# Fitting a nanobody to a PqqD family protein

A surface that mixes exposed backbone, nonpolar side chains and charges poses a difficult chemical problem. A binder must cover the greasy parts while replacing the hydrogen bonds that polar groups lose when water is displaced. The target here, a PqqD family protein from a Clostridiales bacterium, presented such a surface where a strand lay beside helices.

Target sequence: MKIKKGFVLRKVGGENIVVPVGEMSKSFHGMIKLNETGGFLWNFFLKEQSEEEAVAALLGEYEVSREEAERDVERFAEILRSNAFAE

Starting nanobody (VHH): DVQLVESGGGVVQPGGSLRLSCVASGYILGFYLIGWYRQAPGKEREKVAHILGSLVEIYADSAKGRFTISRDESKNTVYLQMNSLRPEDTAAYYCRAIDEYSRADYWGQGTLVTVSS

Structure prediction before any mutation:
């Protein structure tokens, strides 16, 4: 799973904001707000990565249970697929 | 089984505010992508804002800066706070939930928002 080109992530007022740029702005007319975990996963999936690798990355970065990390990754990946944000 | 019931629609003047509620009955875990769509007369149904747990909020350009989606997990309710309303926001607003496990797709019956002077 890899996020499509044409997004910019910025921290604004302590929030993670993702907006489309270039050709992506013709496909997606909006913005995305992410919490800290969502921002971490967004950056992680800028390269081709598996959901299993993302779980491992969360466990290495945060004090969360494996069950919590698996849930967050599964939910995040579904967002990317259902909105066509991933390749 | 999931049932979605919208409320909070009404008639407001331009510049006014409304808060829409979508109460989910049945079982809803944090697996659902829940959000709002709207359909103005003679137009296609369009996305407004969507939320998944505390992880992600997605806003259409028409909503950003004016509308805020939120949830109250204890009440199984998703809210759409609409501020600075304009006549072009007049539409039927629908709540939608997508169940990741079953790939099931649930729609509410809609709540009417009319913005006119």
């Amino acid at each position: 799973m890899k996020i499509k080109k044409g997004f910019v992530l910025r921290k604004v007022g302590g929030e993670n904001i993702v907006v489309p740029v270039g050709e992506m702005s013709k496909s997606f007319h909006g913005m995305i707000k992410l919490n800290e975990t969502g921002g971490f996963l967004w950056n992680f999936f800028l390269k081709e990565q598996s959901e299993e690798e993302a779980v491992a990355a969360l466990l290495g970065e945060y004090e969360v249970s494996r069950e919590e990390a698996e849930r967050d990754v599964e939910r995040f990946a579904e967002i990317l697929r259902s909105n066509a944000f991933a390749e | 089984d999931v049932q979605l019931v919208e409320s909070g629609g009404g008639v407001v003047q331009p510049g006014g505010s409304l808060r829409l509620s979508c109460v989910a009955s049945g079982y809803i875990l944090g697996f659902y992508l829940i959000g709002w769509y709207r359909q103005a007369p003679g137009k296609e149904r369009e996305k407004v804002a969507h939320i998944l747990g505390s992880l992600v909020e997605i806003y259409a350009d028409s909503a950003k800066g004016r509308f805020t989606i939120s949830r109250d997990e204890s009440k199984n309710t998703v809210y759409l706070q609409m501020n600075s309303l304009r006549p072009e926001d007049t539409a039927a607003y629908y709540c939608r939930a997508i169940d990741e496990y079953s790939r099931a797709d649930y729609w509410g019956q809609g709540t009417l928002v009319t913005v006119s002077s």

Positions are numbered sequentially along each chain, without an antibody numbering scheme. All structures and binding outcomes were computed, and none has been tested by experiment.

At the start, the binder's CDR2 loop lay along the target strand, with backbone hydrogen bonds from L55, E57 and Y59 to target N35, K33 and M31, respectively. Framework D61 extended the pairing to target H29. Binder L52, V56 and I58 covered nonpolar residues, while CDR1 and CDR3 reached the helix carrying target R75, E78 and I79.

## Design 1: S54->L

S54->L in CDR2 gave a far better predicted binder than the starting nanobody. Like serine, leucine made a backbone hydrogen bond to target N35, and the other changes lay elsewhere. Binder Y32 gained contact with target E78 and a hydrogen bond to S82, binder I58 moved from target I32 to F85, and binder F31 and L52 left target R71 and R75. The benefit may therefore have come from a reseating of the loops. This became the best design so far.

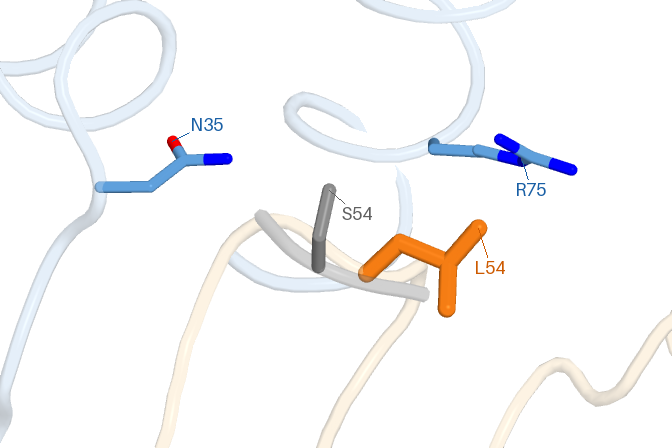
S54->L near target N35 and R75, with the old side chain gray, the new one orange and target residues blue. Each close-up shows one of several predicted models, with close polar atoms joined by dashes; only those that persist from model to model count as bonds in the text.

## Design 2: G53->P

With G53->P, the nanobody underperformed the best design so far by a wide margin in silico. Glycine had only grazed target R75 and I79, whereas proline rested against R75. Binder L54 gained target D72 and F76, but L55 lost T37, D72 and its backbone pairing with N35. Proline's rigid ring may have been hard to accommodate in this version of the loop. The mutation was dropped.

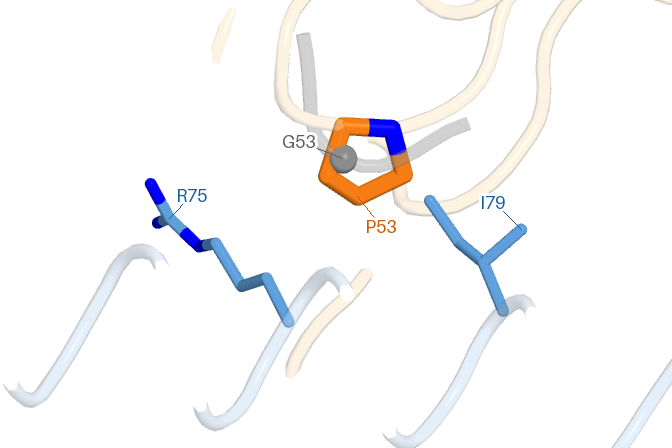
G53->P beside target R75 and I79.

## Design 3: L52->F/Y101->V/R103->Y

The combination L52->F/Y101->V/R103->Y was predicted to destabilize the complex greatly and was rejected. Phenylalanine kept leucine's contact with target I79. In CDR3, valine gave up a marginal contact with target R71, and tyrosine could not replace the salt bridge from binder R103 to target E78. Losing that charge pair was a plausible cost, although no mutation was isolated.

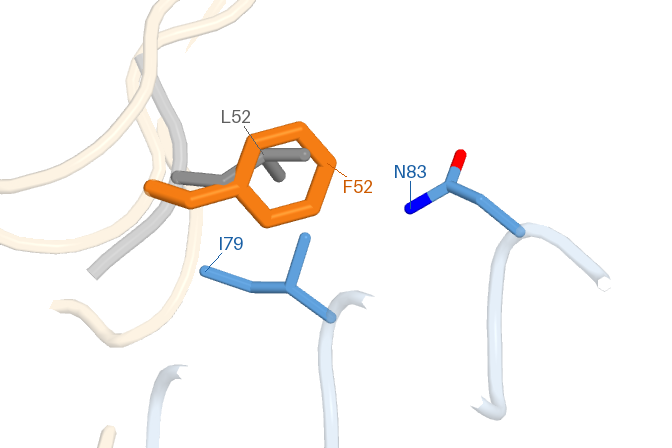
L52->F beside target I79 and N83.

## Design 4: G30->T

G30->T in CDR1 left predicted binding essentially unchanged. Glycine had no persistent target contact in the best design so far, and threonine merely brushed target R75, apparently too lightly to matter. Glycine was retained.

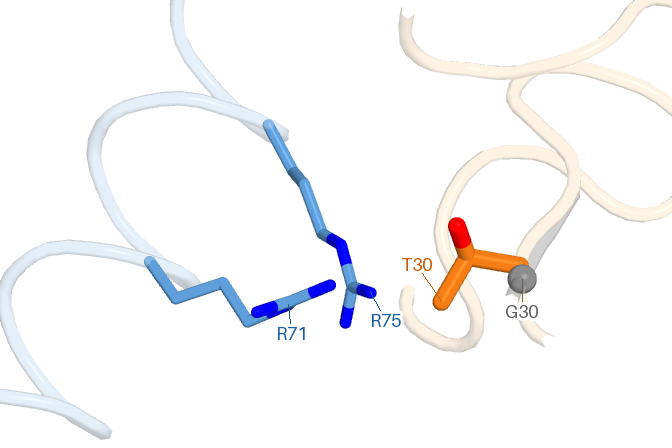
G30->T near target R71 and R75.

## Design 5: L52->Y/G53->L/L54->I

A much poorer predicted binder resulted from L52->Y/G53->L/L54->I. Tyrosine stayed against target I79 and added a hydrogen bond to N83, leucine leaned on target R75, and isoleucine preserved the backbone bond to target N35. These contacts did not explain the decline, though adding bulk at neighboring loop positions may have caused strain. The set was discarded.

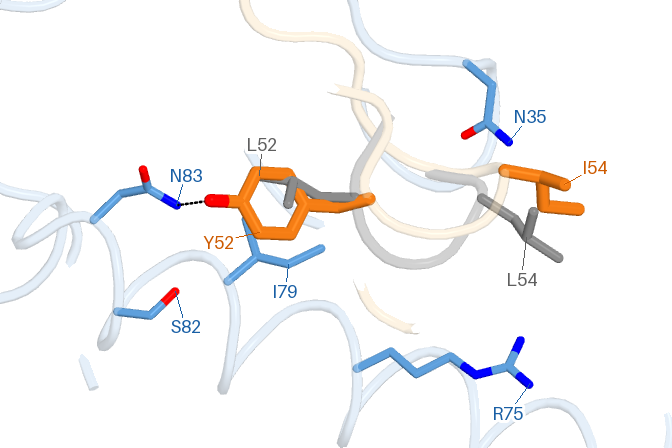
L52->Y and L54->I with target N35, R75, I79, S82 and N83.

## Design 6: Y101->E

In silico, Y101->E performed about as well as the best design so far. Tyrosine had only skimmed target R71, and glutamate formed no lasting contact despite its complementary charge. This CDR3 position seemed peripheral, and the mutation was not kept.

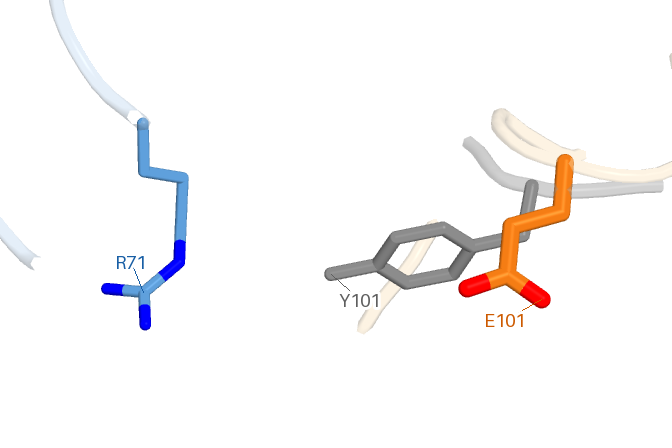
Y101->E near target R71.

## Design 7: V56->E/Y59->H/E100->W

V56->E/Y59->H/E100->W underperformed severely in silico, yielding no reliable binding arrangement, and was abandoned. Binder V56 had nestled among target L34, F76 and I79, Y59 had lain against target M31 and K33, and E100 had formed a salt bridge with target R75. The mutations put a charge at a nonpolar site, shrank an aromatic ring and removed a charge pair. Any of these could have contributed.

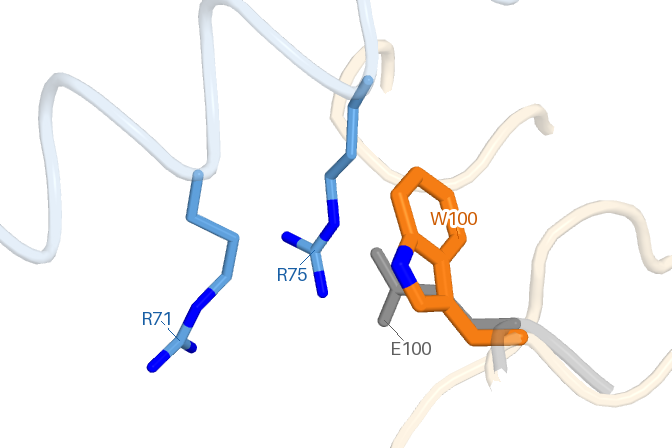
E100->W near target R71 and R75, with the variant superimposed on the earlier design's pose.

## Design 8: G53->L

On its own, G53->L was predicted to destabilize the complex substantially. Leucine reached target R75, E78 and I79, covering more than glycine had. However, binder L54 and L55 lost their backbone hydrogen bonds to target N35, and binder Y32 no longer rested on target E78. As with proline, filling this position seemed to disturb the neighboring backbone pairing, so glycine stayed.

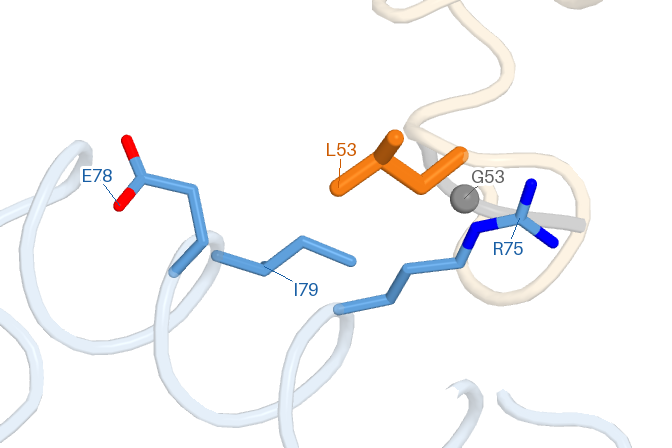
G53->L with target R75, E78 and I79.

## Design 9: V56->H

V56->H made a far poorer predicted binder, for which no dependable pose emerged. Valine's compact, branched side chain suits a strand and had fitted among target L34, F76 and I79. Histidine was probably too large and polar for that space, an interpretation consistent with the earlier variant containing glutamate. Valine remained.

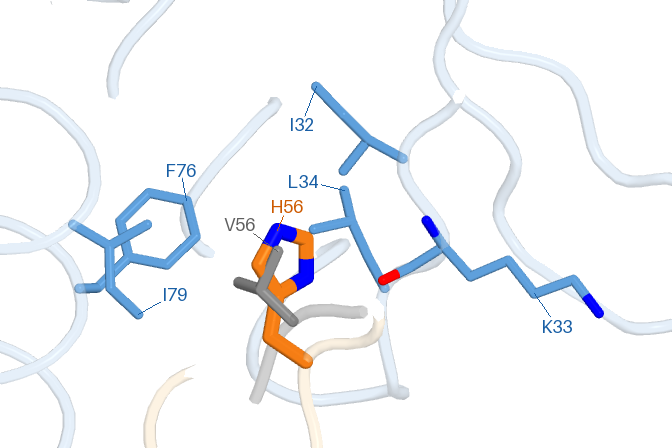
V56->H overlaid on the earlier design's pose, with target I32, K33, L34, F76 and I79.

## Design 10: L55->G

Predicted stability hardly changed with L55->G. Leucine had paired with the backbone of target N35 and touched T37, D72 and F76, whereas glycine only grazed target K33. Binder L54 took over those nonbonded contacts, although V56 lost target F76. The neighboring leucine apparently compensated for the missing one, but the mutation brought no advantage and was not adopted.

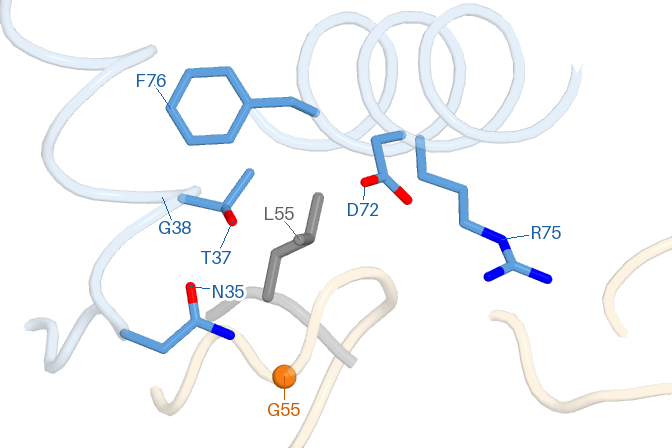
L55->G with target N35, T37, G38, D72, R75 and F76.

## Design 11: Y59->F

The variant carrying Y59->F underperformed badly in silico and could not be placed on the target with confidence. Tyrosine had paired with the backbone of target M31 and lain against M31 and K33. Phenylalanine lacks only the hydroxyl and could in principle do the same, so the contacts left this large effect unexplained. Tyrosine was kept.

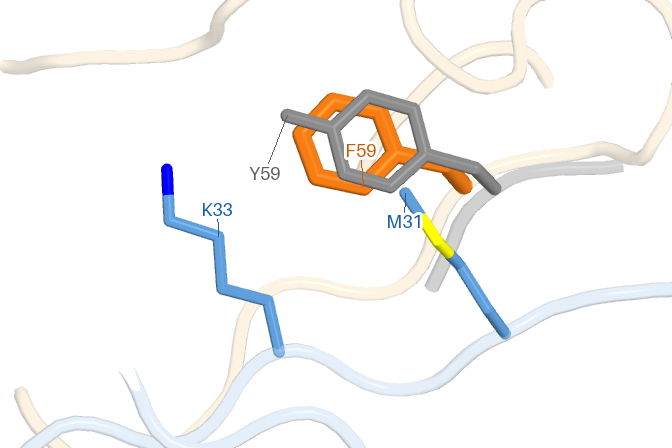
Y59->F beside target M31 and K33.

## Design 12: G53->P/L55->N/D99->A

Together, G53->P/L55->N/D99->A were predicted to stabilize the complex. Proline sat against target R75 and I79, which glycine had scarcely reached. Asparagine gave up leucine's backbone pairing and only brushed target K33 and N35, while binder L54 moved onto target D72 and F76 and V56 left F76. Neither residue at CDR3 position 99 made steady contact with the target.

Proline had been unfavorable alone, so its context evidently mattered. Asparagine readily adopts turn conformations and may have helped the loop accommodate it, but a contribution from D99->A could not be excluded. All three mutations entered the best design so far.

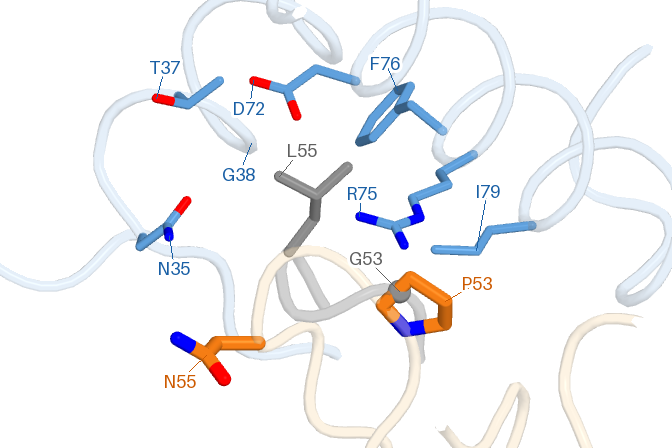
L55->N and G53->P with target N35, T37, D72, R75, F76 and I79.

## Design 13: Y101->F

Y101->F was neither a better nor a poorer predicted binder. Tyrosine's faint contact, now with target R75, disappeared with phenylalanine. Like the glutamate variant, this suggested that position 101 contributed little, and tyrosine was left in place.

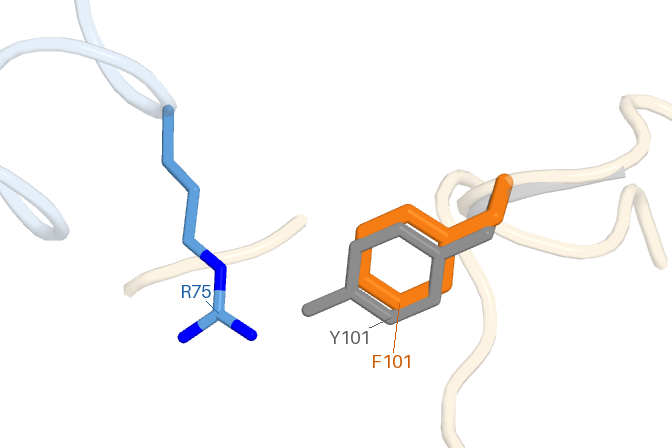
Y101->F near target R75.

## Design 14: Y32->F/L52->F/I58->G

Y32->F/L52->F/I58->G was predicted to destabilize the complex sharply, leaving no credible pose. The mutations removed the hydroxyl of binder Y32, which had hydrogen bonded to target S82, enlarged the residue facing target I79, and deleted the side chain covering target F28 and F85. Uncovering those aromatic rings was a likely penalty, but the effects could not be separated. None was carried forward.

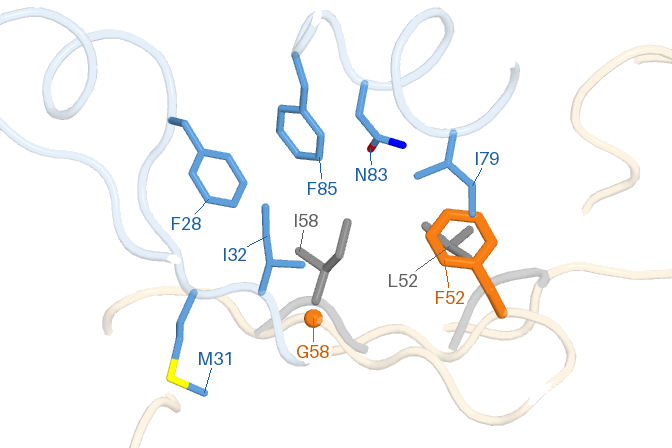
I58->G and L52->F placed on the earlier design's pose, with target F28, I32, I79, N83 and F85.

## Design 15: I58->D

A far poorer predicted binder also came from I58->D, with no well-defined complex. Isoleucine had offered a hydrocarbon surface to target F28 and F85. Aspartate is shorter and costly to strip of water, so it probably suited this patch no better than glycine did. Isoleucine stayed.

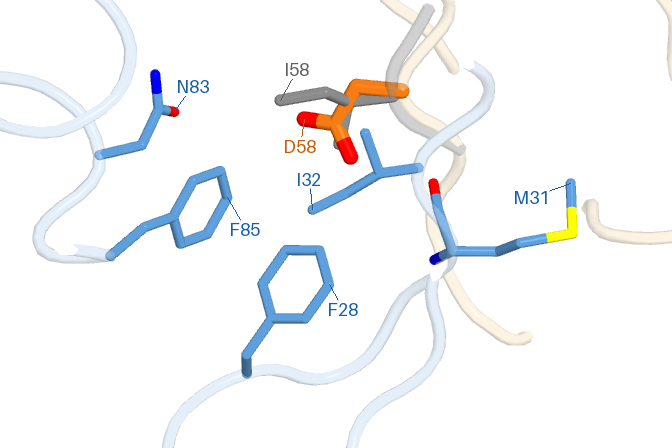
I58->D superimposed on the earlier design's pose, with target F28, M31, I32, N83 and F85.

## Design 16: L52->F

Introduced alone, L52->F outperformed the best design so far in silico and was carried forward. Phenylalanine lay against target I79 as leucine had, and binder V56 regained target F76. The broader ring may have seated CDR2 more snugly. Design 14 shared this parent, so its decline pointed to the accompanying mutations. Design 3 differed in both its companions and its parent loop.

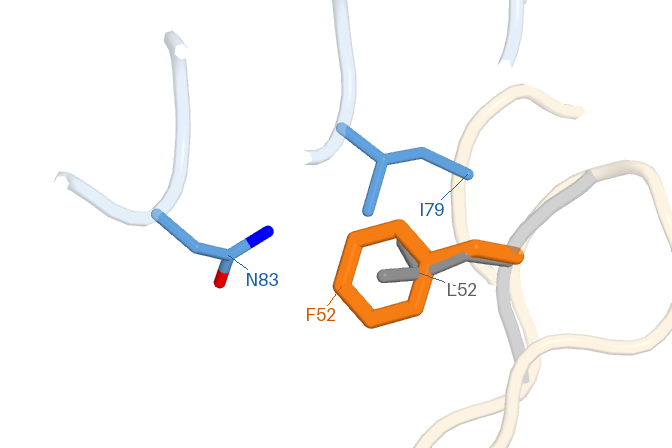
L52->F with target I79 and N83.

## Design 17: Y32->R

Y32->R in CDR1 had no clear effect on predicted stability. Tyrosine had touched target E78 and I79 and hydrogen bonded to S82, whereas arginine engaged only E78, adding a salt bridge. Binder R103 lost its own bridge to that glutamate, and V56 lost target F76. One arginine seemed simply to replace another, and tyrosine was retained.

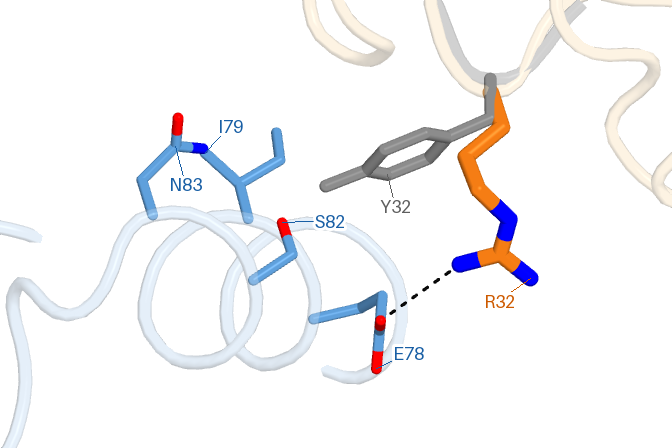
Y32->R with target E78, I79, S82 and N83.

## Design 18: P53->D/I58->L/Y59->L

With P53->D/I58->L/Y59->L, the nanobody became a much poorer predicted binder, and its placement was uncertain. Proline had contacted target R75, isoleucine target F28, I32 and F85, and tyrosine target M31. Releasing proline's constraint while reshaping the strand's side chains may have disrupted the fit, although the individual effects were unknown. The set was rejected.

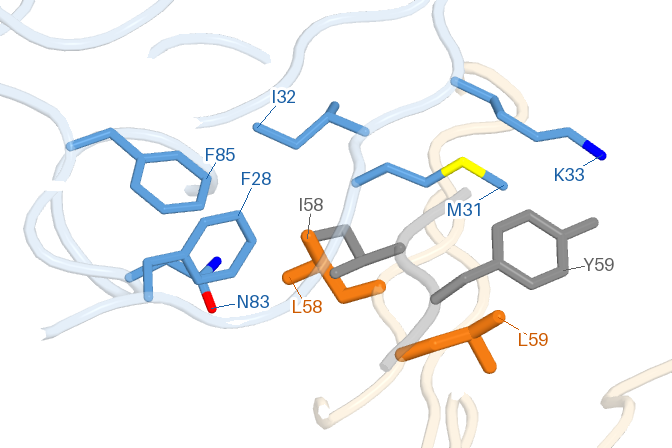
I58->L and Y59->L with target F28, M31, I32, K33 and F85.

## Design 19: F52->N/V56->S/R103->E

F52->N/V56->S/R103->E underperformed heavily in silico, gave no trustworthy pose and was discarded. Small polar residues replaced the binder side chains covering target L34, F76 and I79, and glutamate replaced the arginine paired with target E78. Lost nonpolar burial and charge repulsion were both plausible causes.

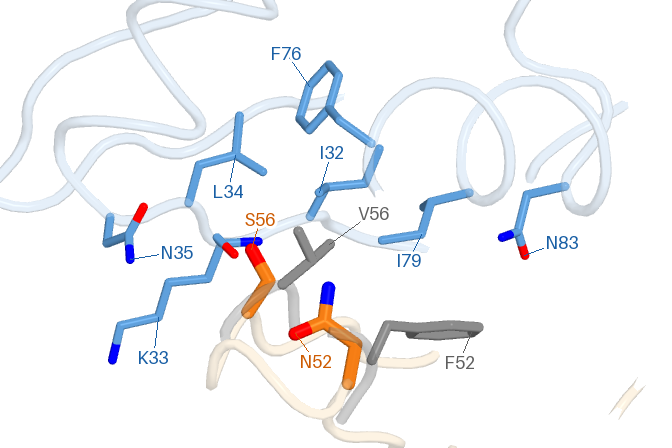
V56->S and F52->N overlaid on the earlier design's pose, with target L34, N35, F76, I79 and N83.

## What the predictions favored

Design 16 was the best overall. It carried L52->F/G53->P/S54->L/L55->N/D99->A and was a far better predicted binder than the starting nanobody, with a confidently modeled interface.

Final sequence: DVQLVESGGGVVQPGGSLRLSCVASGYILGFYLIGWYRQAPGKEREKVAHIFPLNVEIYADSAKGRFTISRDESKNTVYLQMNSLRPEDTAAYYCRAIAEYSRADYWGQGTLVTVSS

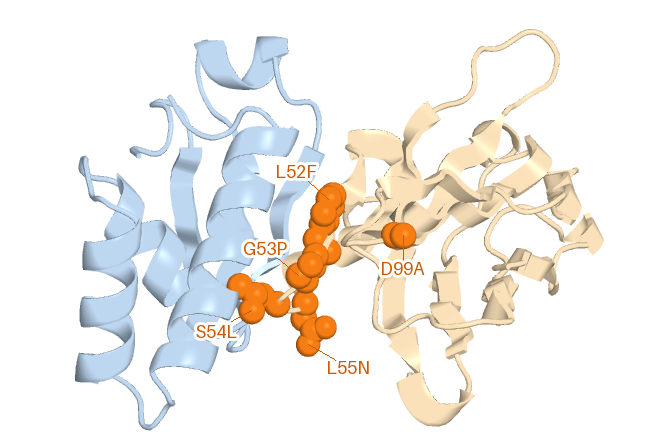
The final complex, with the target pale blue, the binder pale orange and side chains differing from the start shown as orange spheres.

The predictions favored a CDR2 paired with the target strand, with backbone bonds from binder L54, E57 and Y59 to target N35, K33 and M31, continued by framework D61 at target H29. Nonpolar side chains covered the adjoining surface: phenylalanine at binder position 52 against target I79, leucine at 54 against D72 and F76, compact valine at 56 among L34, F76 and I79, and isoleucine at 58 against F28, I32 and F85. Tyrosine was preferred at 59, even over phenylalanine.

Around this core, binder E57, E100 and R103 formed salt bridges with target K33, R75 and E78, although their separate contributions were not isolated. Position 32 accepted tyrosine or arginine, and single mutations at 30 and 101 made little difference.

The models argued against polar replacements at binder positions 56 and 58, and against leucine at 53. Proline at 53 was favored only when introduced with L55->N/D99->A, so the turn was best treated as a unit whose shape had to preserve both the strand pairing and the nonpolar fit.